# Designing a minibinder for a molybdopterin-dependent oxidoreductase-like protein

The target is a molybdopterin-dependent oxidoreductase-like protein from Bacteroidota.

Target sequence: MKKIGTLLAALLLTTSIYAQQAFKLKVSGEVGTPLELSLQDLTKLPRKNAALTDRDGKVHQYTGVPVYAILQKAGVTLGGELRGANLSKYLLVKCADGYEVLLSLAEIDNGFTDREVILADTIEQQPLEATKGPLRLIVPGEKKPARSCFQVIEMVVGYGKE

Starting binder: DSLPEALIKQVKEYFIEDLGFSEEEAEKLIKEFLEEFKKYIKKLKEKSGGSISESTVVYYFLQFLYNFVLKAEKLKLKKENEENDQ

Predicted complex (target, then binder):
């Protein structure tokens, strides 16, 4: 029925629009500009693919925003500025369920690595499941996907210290 | 009304008027959805030490509601197909 399809489409569209604005990714710490990015804000950044071998042994293709691009937007010391004391800087990635993982800035910087570390919103051209998304960190090329954590809500830049 | 309350009202109306659920069926399904969602969020807050923002909770509510509506529509289509086969 045309009336039924229109009401369903309007309901799903309304829910999707509000979800695009409700979620916020926080970027903070040793940054030039702290960020609170909605999913809509993330659509304005470049997209890249990354393959990950998941715990089931299967390789899945993920798509999302390079972490490098997000950190550039935040004014983080990358590229030519990632040298000397700045090499001791790290990224602490925080997830909705309290899980946390750590990367050095060099692991994300395309001047140091060919790996494409991304915050993915898509697996095999489909949205992530709600309990795994909206954003998953994809750290390709590791024997275990333990640093490719689900439901990322915050990224904090800090210094290595004793 | 808050956005979640407004959407729940629209979903209930959709279930009754367009999918043909009775009011009791629609209320039961929605109650079960809300209980499942509350359990999920409570578990996340316990694991994270309560650090989840209100906007993040709203995001997950909207995603769970989206999936709930799709499930209910698929269930209704499946029943209609089974009735046609009989």
């Amino acid at each position: 029925m045309k009336k039924i399809g229109t009401l369903l489409a309007a309901l799903l569209l309304t829910t999707s629009i509000y979800a695009q604005q409700a979620f916020k990714l926080k970027v903070s710490g040793e940054v030039g500009t702290p960020l609170e990015l909605s999913l809509q804000d993330l659509t304005k950044l470049p997209r890249k693919n990354a393959a990950l071998t998941d715990r089931d042994g299967k390789v899945h293709q993920y798509t999302g925003v390079p972490v490098y691009a997000i950190l550039q937007k935040a004014g983080v010391t990358l590229g030519g500025e990632l040298r000397g004391a700045n090499l001791s800087k790290y990224l602490l990635v925080k997830c909705a369920d309290g899980y946390e993982v750590l990367l050095s800035l060099a692991e994300i910087d395309n001047g140091f690595t060919d790996r494409e570390v991304i915050l993915a919103d898509t697996i095999e051209q489909q949205p992530l499941e709600a309990t795994k998304g909206p954003l998953r960190l994809i750290v390709p090329g590791e024997k275990k996907p333990a640093r490719s954590c689900f439901q990322v809500i915050e990224m904090v830049v800090g210094y290595g210290k004793e | 009304d808050s956005l979640p309350e407004a959407l729940i009202k629209q979903v209930k109306e959709y279930f009754i008027e367009d999918l043909g659920f009775s009011e009791e069926e629609a209320e039961k399904l929605i109650k079960e959805f809300l209980e499942e969602f509350k359990k999920y969020i409570k578990k996340l807050k316990e694991k994270s030490g309560g650090s989840i923002s209100e906007s993040t909770v709203v995001y997950y509510f909207l995603q769970f509601l989206y999936n709930f509506v799709l499930k209910a529509e698929k269930l209704k289509l499946k029943k209609e197909n089974e009735e046609n086969d009989q």

All structures and outcomes come from computing and comparing predicted complexes, not from measurement.

## Aromatic and leucine contacts

The first mutant, Y59M/L62N, ranks far below the starting design, which remains the incumbent, or best design so far. On the binder's third helix, Tyr59 rests against target Ala19, Phe23, Leu39 and Pro134, and Leu62 against target Thr15, Tyr18 and Ala19. The mutant cannot be placed reliably on the target. Losing a broad ring and introducing a short polar amide could each disrupt this largely nonpolar packing.

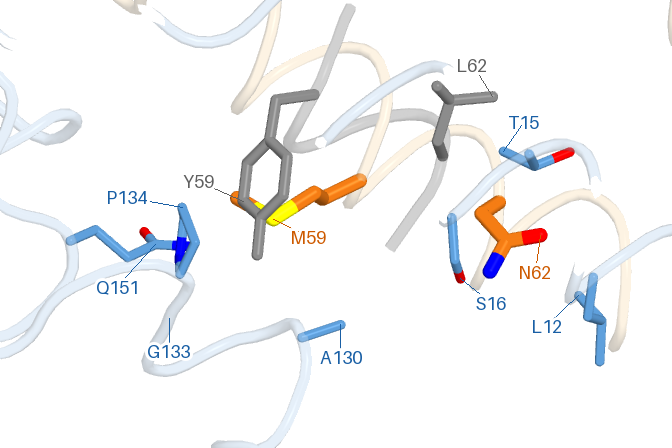
Y59M/L62N, with old side chains in gray, new ones in orange and target residues, including Thr15, Ser16 and Pro134, in blue. In every panel, a dashed line is a polar contact in that particular model; only those that persist from model to model count as bonds in the text.

Y14F/Y40G/L62S is predicted to weaken binding greatly. In the incumbent, Tyr14 on the first helix covers target Leu7 and Leu8, while Tyr40 on the second touches target Thr131 and hydrogen-bonds to target Gln151. Phenylalanine removes only a hydroxyl, but glycine and serine remove much of the packing surface and favor helices less. No dependable complex emerges, so which loss matters is uncertain.

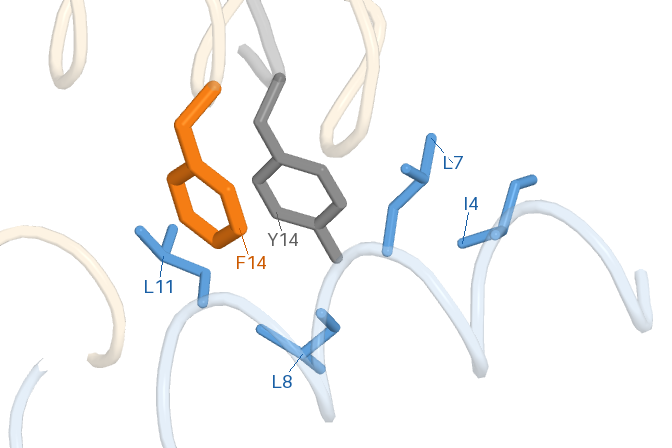
Y14F, overlaid on the earlier design's pose, beside target Ile4, Leu7, Leu8 and Leu11.

A large predicted loss follows from Y59K/L62K/F64Y, with no trustworthy bound arrangement. The lysines would bring two charges onto the mostly nonpolar surface around target Ala19, where shedding water is probably costly. Binder Phe64, which lies against target Ala130 and Thr131, gains a hydroxyl whose effect cannot be separated from theirs.

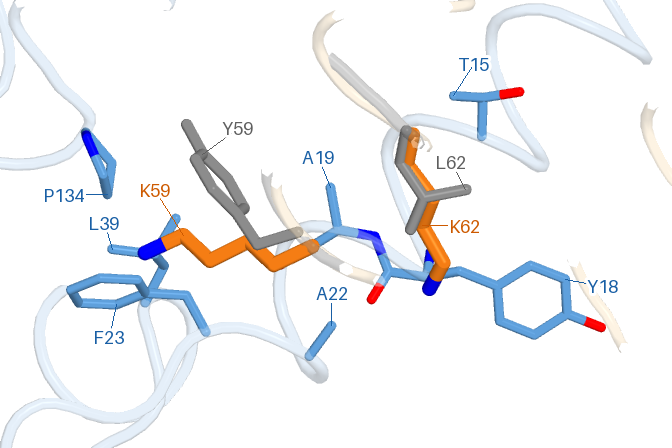
Y59K/L62K, overlaid on the earlier pose, with target Tyr18, Ala19, Phe23, Leu39 and Pro134.

With Y60S/F64L, predicted binding is sharply reduced. Binder Tyr60 does two jobs: it packs against target Gly133, Pro134 and Gln151, and it hydrogen-bonds to that glutamine and to the glycine's backbone. Serine keeps a hydroxyl but probably cannot reach these partners, and leucine lacks the flat face of binder Phe64. Both explanations are inferences, since the mutant's placement is unresolved.

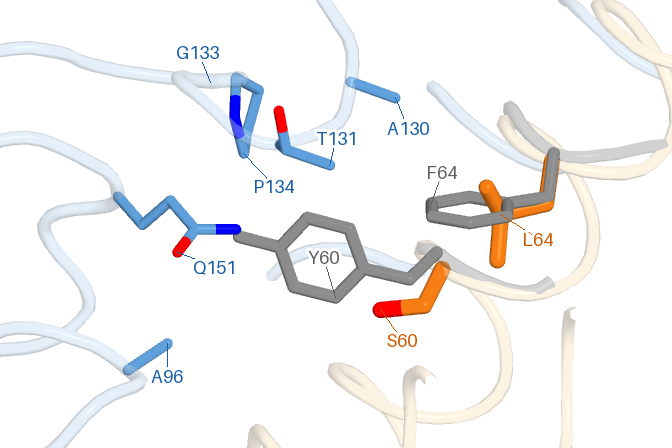
Y60S/F64L, overlaid on the earlier pose, near target Ala130, Thr131, Gly133, Pro134 and Gln151.

## Around the target's Tyr18 helix and Asp97 loop

L3I/S48E/T56V ranks far lower than the incumbent and yields no reliable complex. Before mutation, binder Leu3 touches target Tyr18, binder Ser48 meets target Asp97, and binder Thr56 grazes target Ile153. Repulsion between the new glutamate and the target's aspartate is a plausible cause, although the other two mutations may contribute.

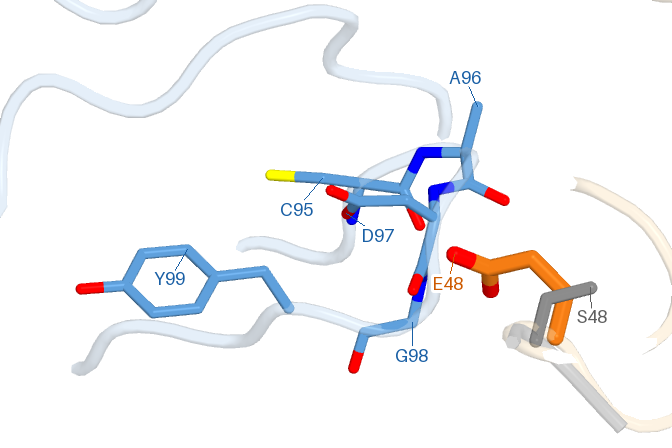
S48E, overlaid on the earlier pose, beside target Ala96, Asp97, Gly98 and Tyr99.

L7Q/S55N improves predicted binding and becomes the incumbent. Both original side chains make only marginal contact. Binder Gln7 now hydrogen-bonds to target Thr14 and Thr15 and leans on target Tyr18, while binder Asn55 bonds to the backbone of target Ala22 and touches target Lys24. Elsewhere, binder Gln63 reaches target Ala130 and binder Tyr66 reaches target Ser16. Amides can both donate and accept hydrogen bonds, which seems to suit these sites, but the gain belongs to the pair.

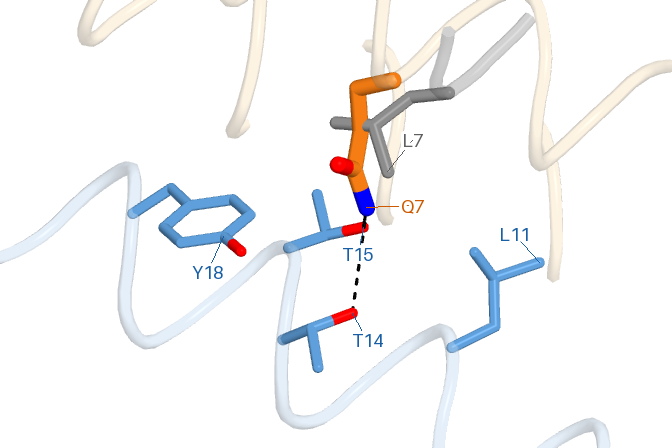
L7Q with target Leu11, Thr14, Thr15 and Tyr18.

Against this new incumbent, L44I/N55L brings a large predicted loss and an uncertain binding position. A leucine side chain cannot make the hydrogen bond from binder Asn55 to target Ala22. Isoleucine branches closer to the backbone than binder Leu44 does, and may fit differently against target Ala96 and Asp97.

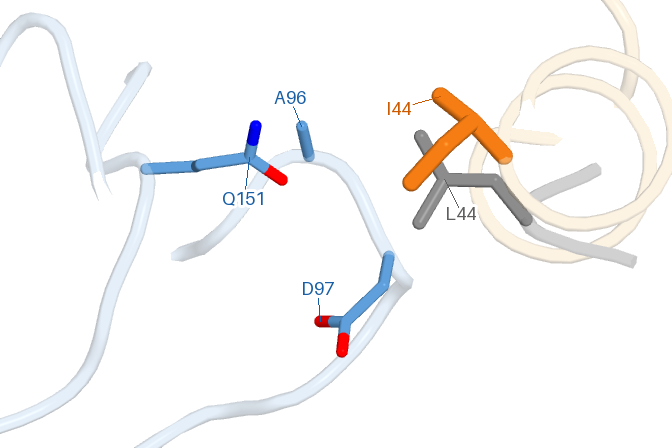
L44I with target Ala96, Asp97 and Gln151.

Y14I/I52A ranks much lower. Binder Tyr14 spans target Leu7, Leu8 and Leu11 in the incumbent, while Ile52, in a binder loop, only brushes target Ala96. Both replacements are smaller and nonpolar. With no credible complex to inspect, the contacts do not explain so large a drop.

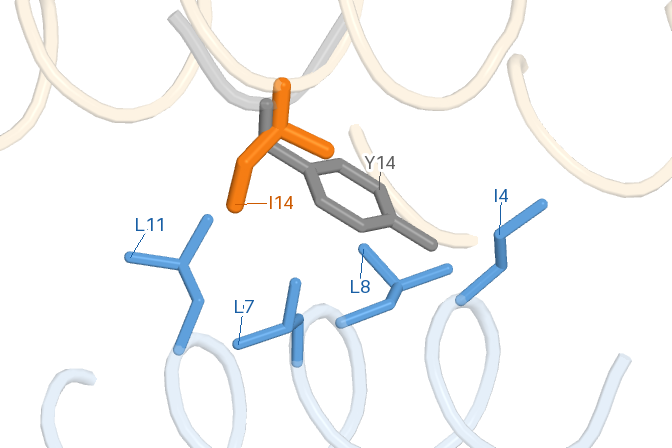
Y14I with target Ile4, Leu7, Leu8 and Leu11.

S48I/Y60L/L77E is predicted to weaken binding severely, and its position on the target is unsettled. Leucine cannot reproduce the hydrogen bonds from binder Tyr60 to target Gly133 and Gln151. Isoleucine at binder position 48 would also put a branched, nonpolar group beside charged target Asp97. Binder Leu77 has no persistent contact to lose, so the other two mutations are the likelier causes.

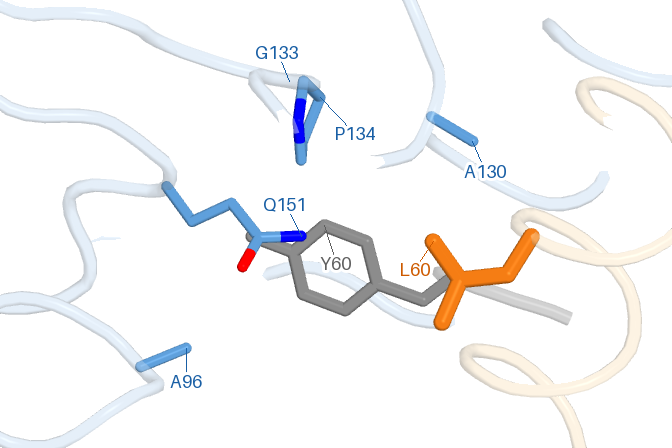
Y60L near target Gly133, Pro134 and Gln151.

Predicted binding is essentially unchanged by L19G/S48H/L62Q, so the incumbent stays. Binder Gln62 keeps leucine's partners, target Thr15, Tyr18 and Ala19, suggesting that this site can accept a neutral polar side chain of sufficient length. Binder His48 forms a backbone-to-backbone hydrogen bond with target Asp97 and extends to target Gly98 and Tyr99, and binder Lys47 gains a salt bridge to the same aspartate. However, binder Gly19 loses a faint contact with target Ile4, and binder Gln7 loses its hydrogen bonds. These changes may offset one another.

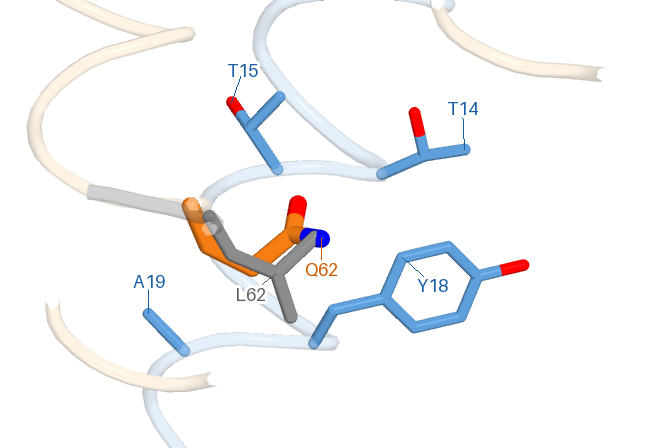
L62Q with target Thr14, Thr15, Tyr18 and Ala19.

K43R/K47G/L77I greatly reduces predicted binding. Binder positions 43 and 77 make no lasting contact before or after. Binder Lys47, however, lies along target Asp97, which glycine scarcely reaches. Glycine may also loosen the second helix. Distant contacts disappear too: the bonds from binder Gln7 to target Thr14 and Thr15, and the packing of binder Val11 against target Leu11.

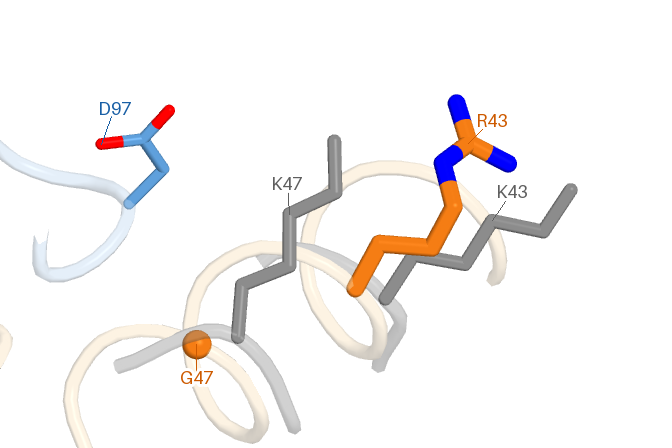
K43R/K47G with target Asp97.

## The target's leucine patch, Phe23 and loop contacts

D18E/T56I gives a predicted gain, and both mutations are carried forward. Binder Glu18 touches target Leu7, as the aspartate does. Where binder Thr56 only skims target Ile153, isoleucine packs against both that residue and target Phe23. A larger nonpolar side chain plausibly fills this hydrophobic space better, though the mutant does not isolate its contribution.

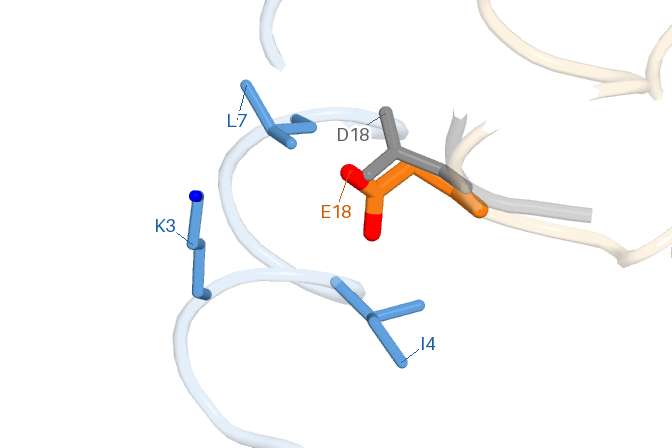
D18E with target Lys3, Ile4 and Leu7.

I52V/N55R/L62P ranks far below the new incumbent, with no reliable placement. Proline lacks the backbone hydrogen that a helix needs, so it probably distorts the binder's third helix where Leu62 meets target Thr15, Tyr18 and Ala19. Arginine may also forfeit the bond from binder Asn55 to target Ala22, while valine shortens a loop residue that hardly contacts the target.

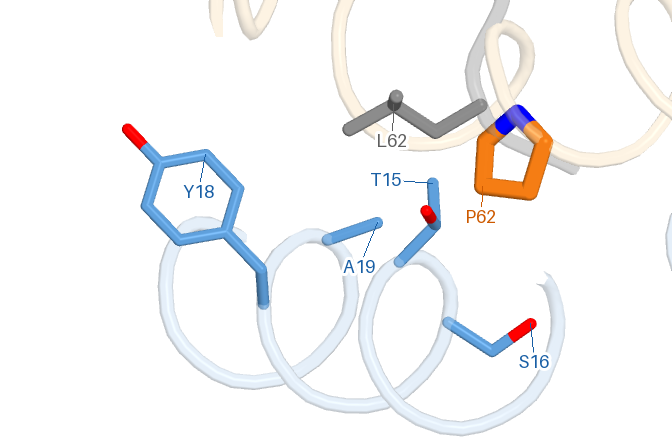
L62P with target Thr15, Ser16, Tyr18 and Ala19.

L3Q/K47R ranks about level with the incumbent and is not kept. Binder Gln3 still meets target Tyr18, and binder Arg47 still meets target Asp97, although binder Ser48 loses its packing there. Arginine preserves a long, positive side chain beside the aspartate, which may explain why it is tolerated.

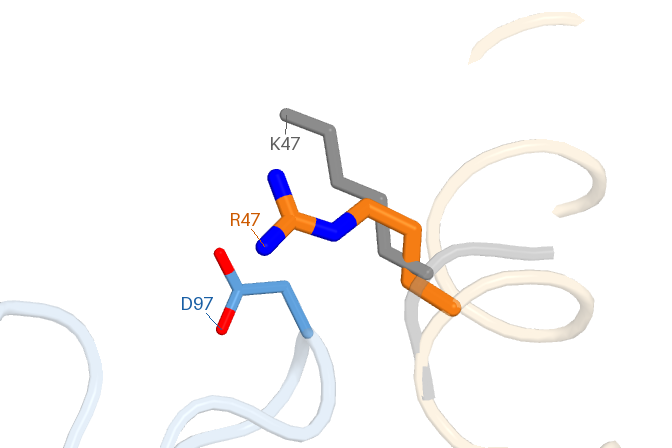
K47R beside target Asp97.

A6R/Y14V/Y40F is predicted to strengthen binding and takes over as the incumbent. Binder Arg6, like the alanine, has no consistent target partner. Binder Val14 retains target Leu7, Leu8 and Leu11 with much less bulk, and binder Glu18 now touches target Gly5 and hydrogen-bonds to the backbone of target Leu7 and Leu8. Perhaps the smaller valine lets the carboxylate approach the start of the target helix, where backbone amides are available. Binder Phe40 keeps target Thr131, but neither it nor binder Tyr60 now bonds to target Gln151, so those bonds appear dispensable here.

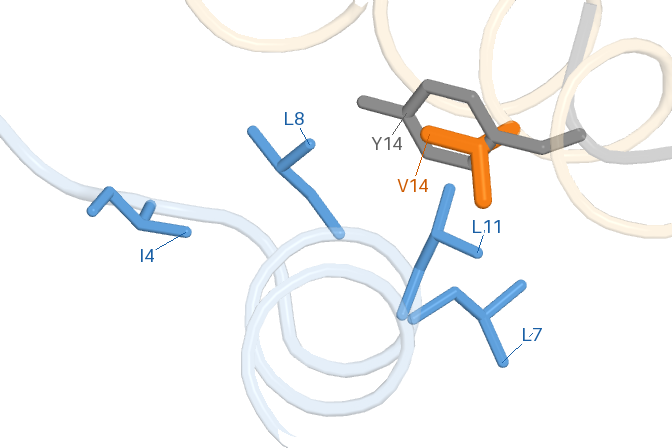
Y14V with target Ile4, Leu7, Leu8 and Leu11.

S48R/N81K leaves predicted binding about the same, and the incumbent is retained. Binder Arg48 keeps serine's backbone hydrogen bond to target Asp97, adds a salt bridge to it, and reaches target Gly98 and Tyr99. Binder Lys47 also pairs with that aspartate, while binder position 81 stays out of regular contact. The extra salt bridges may only repay the cost of removing water from the charges.

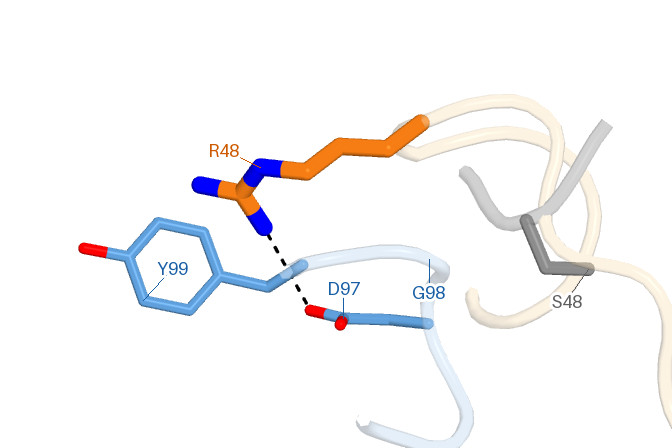
S48R, with the old binder overlaid on the new pose, beside target Asp97, Gly98 and Tyr99.

Q10E/F40Y produces no clear predicted gain or loss and is set aside. With tyrosine restored, binder Tyr40 and Tyr60 again hydrogen-bond to target Gln151, but binder Tyr59 loses target Leu39. Binder position 10 remains at the fringe, near target Leu11. This suggests that Y40F is not the main source of the earlier gain, although Q10E could mask an effect.

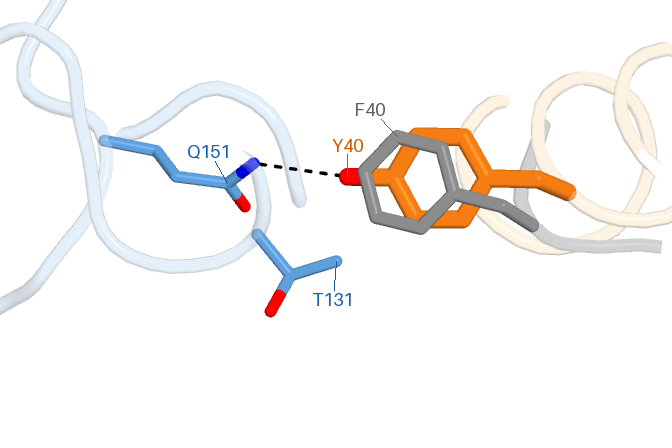
F40Y with target Thr131 and Gln151.

For V14L/Y66Q, the predicted loss is large. Binder Leu14 keeps target Leu7 and Leu8 but loses target Leu11. Binder Gln66 still touches target Leu12, as the tyrosine does, and adds hydrogen bonds to that residue's backbone and to target Ser16. Meanwhile, binder Val69 parts from target Leu12. The new polar bonds apparently fail to compensate for poorer packing along the target's leucines, and either mutation could be responsible.

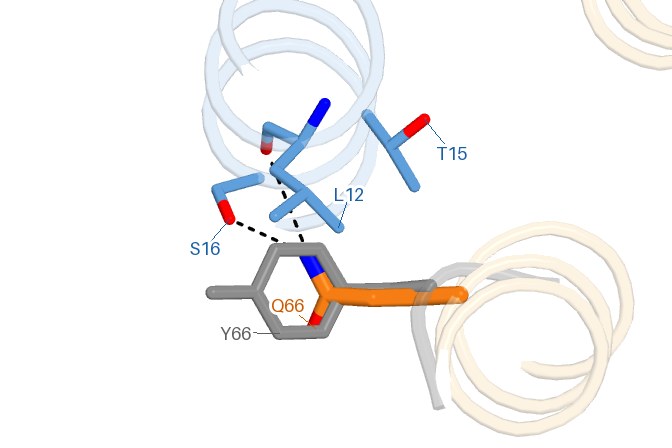
Y66Q with target Leu12, Thr15 and Ser16.

## The interface as a whole

The best design carries A6R/L7Q/Y14V/D18E/Y40F/S55N/T56I. It ranks far higher than the start, and its interface is predicted with confidence.

Final binder: DSLPERQIKQVKEVFIEELGFSEEEAEKLIKEFLEEFKKFIKKLKEKSGGSISENIVVYYFLQFLYNFVLKAEKLKLKKENEENDQ

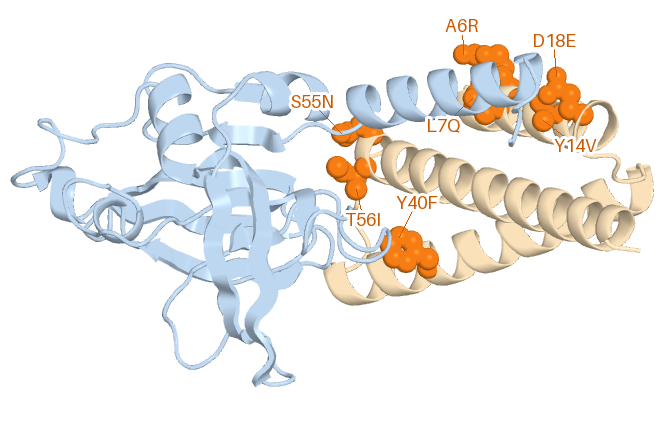
The final complex, with the target pale blue, the binder pale orange and side chains that differ from the start as orange spheres.

Along the target helix, the predictions favor nonpolar coverage from binder Val11, Val14, Leu62, Tyr66, Val69 and Leu70. Beside it, they favor polar groups that reach specific partners: binder Gln7 to target Thr15, binder Glu18 to the backbone of target Thr6, Leu7 and Leu8, and binder Asn55 to the backbone of target Ala22.

Around target Phe23 and the neighboring loop, they favor hydrophobic Ile56 and aromatic Tyr59, Tyr60 and Phe64 on the binder, with phenylalanine or tyrosine at position 40. Facing target Asp97, the binder fares well in the predictions with Leu44, lysine or arginine at 47, and serine, histidine or arginine at 48.

Because every mutant combines mutations, what to avoid is inferred from combinations. The predictions disfavor removing the binder's rings at 40, 59, 60, 64 and 66, placing proline, lysine or a short polar residue at 62, using glycine at 47, or putting glutamate or isoleucine at 48. Extra hydrogen bonds and salt bridges do not reliably improve predicted binding, especially when nonpolar packing is lost along the way.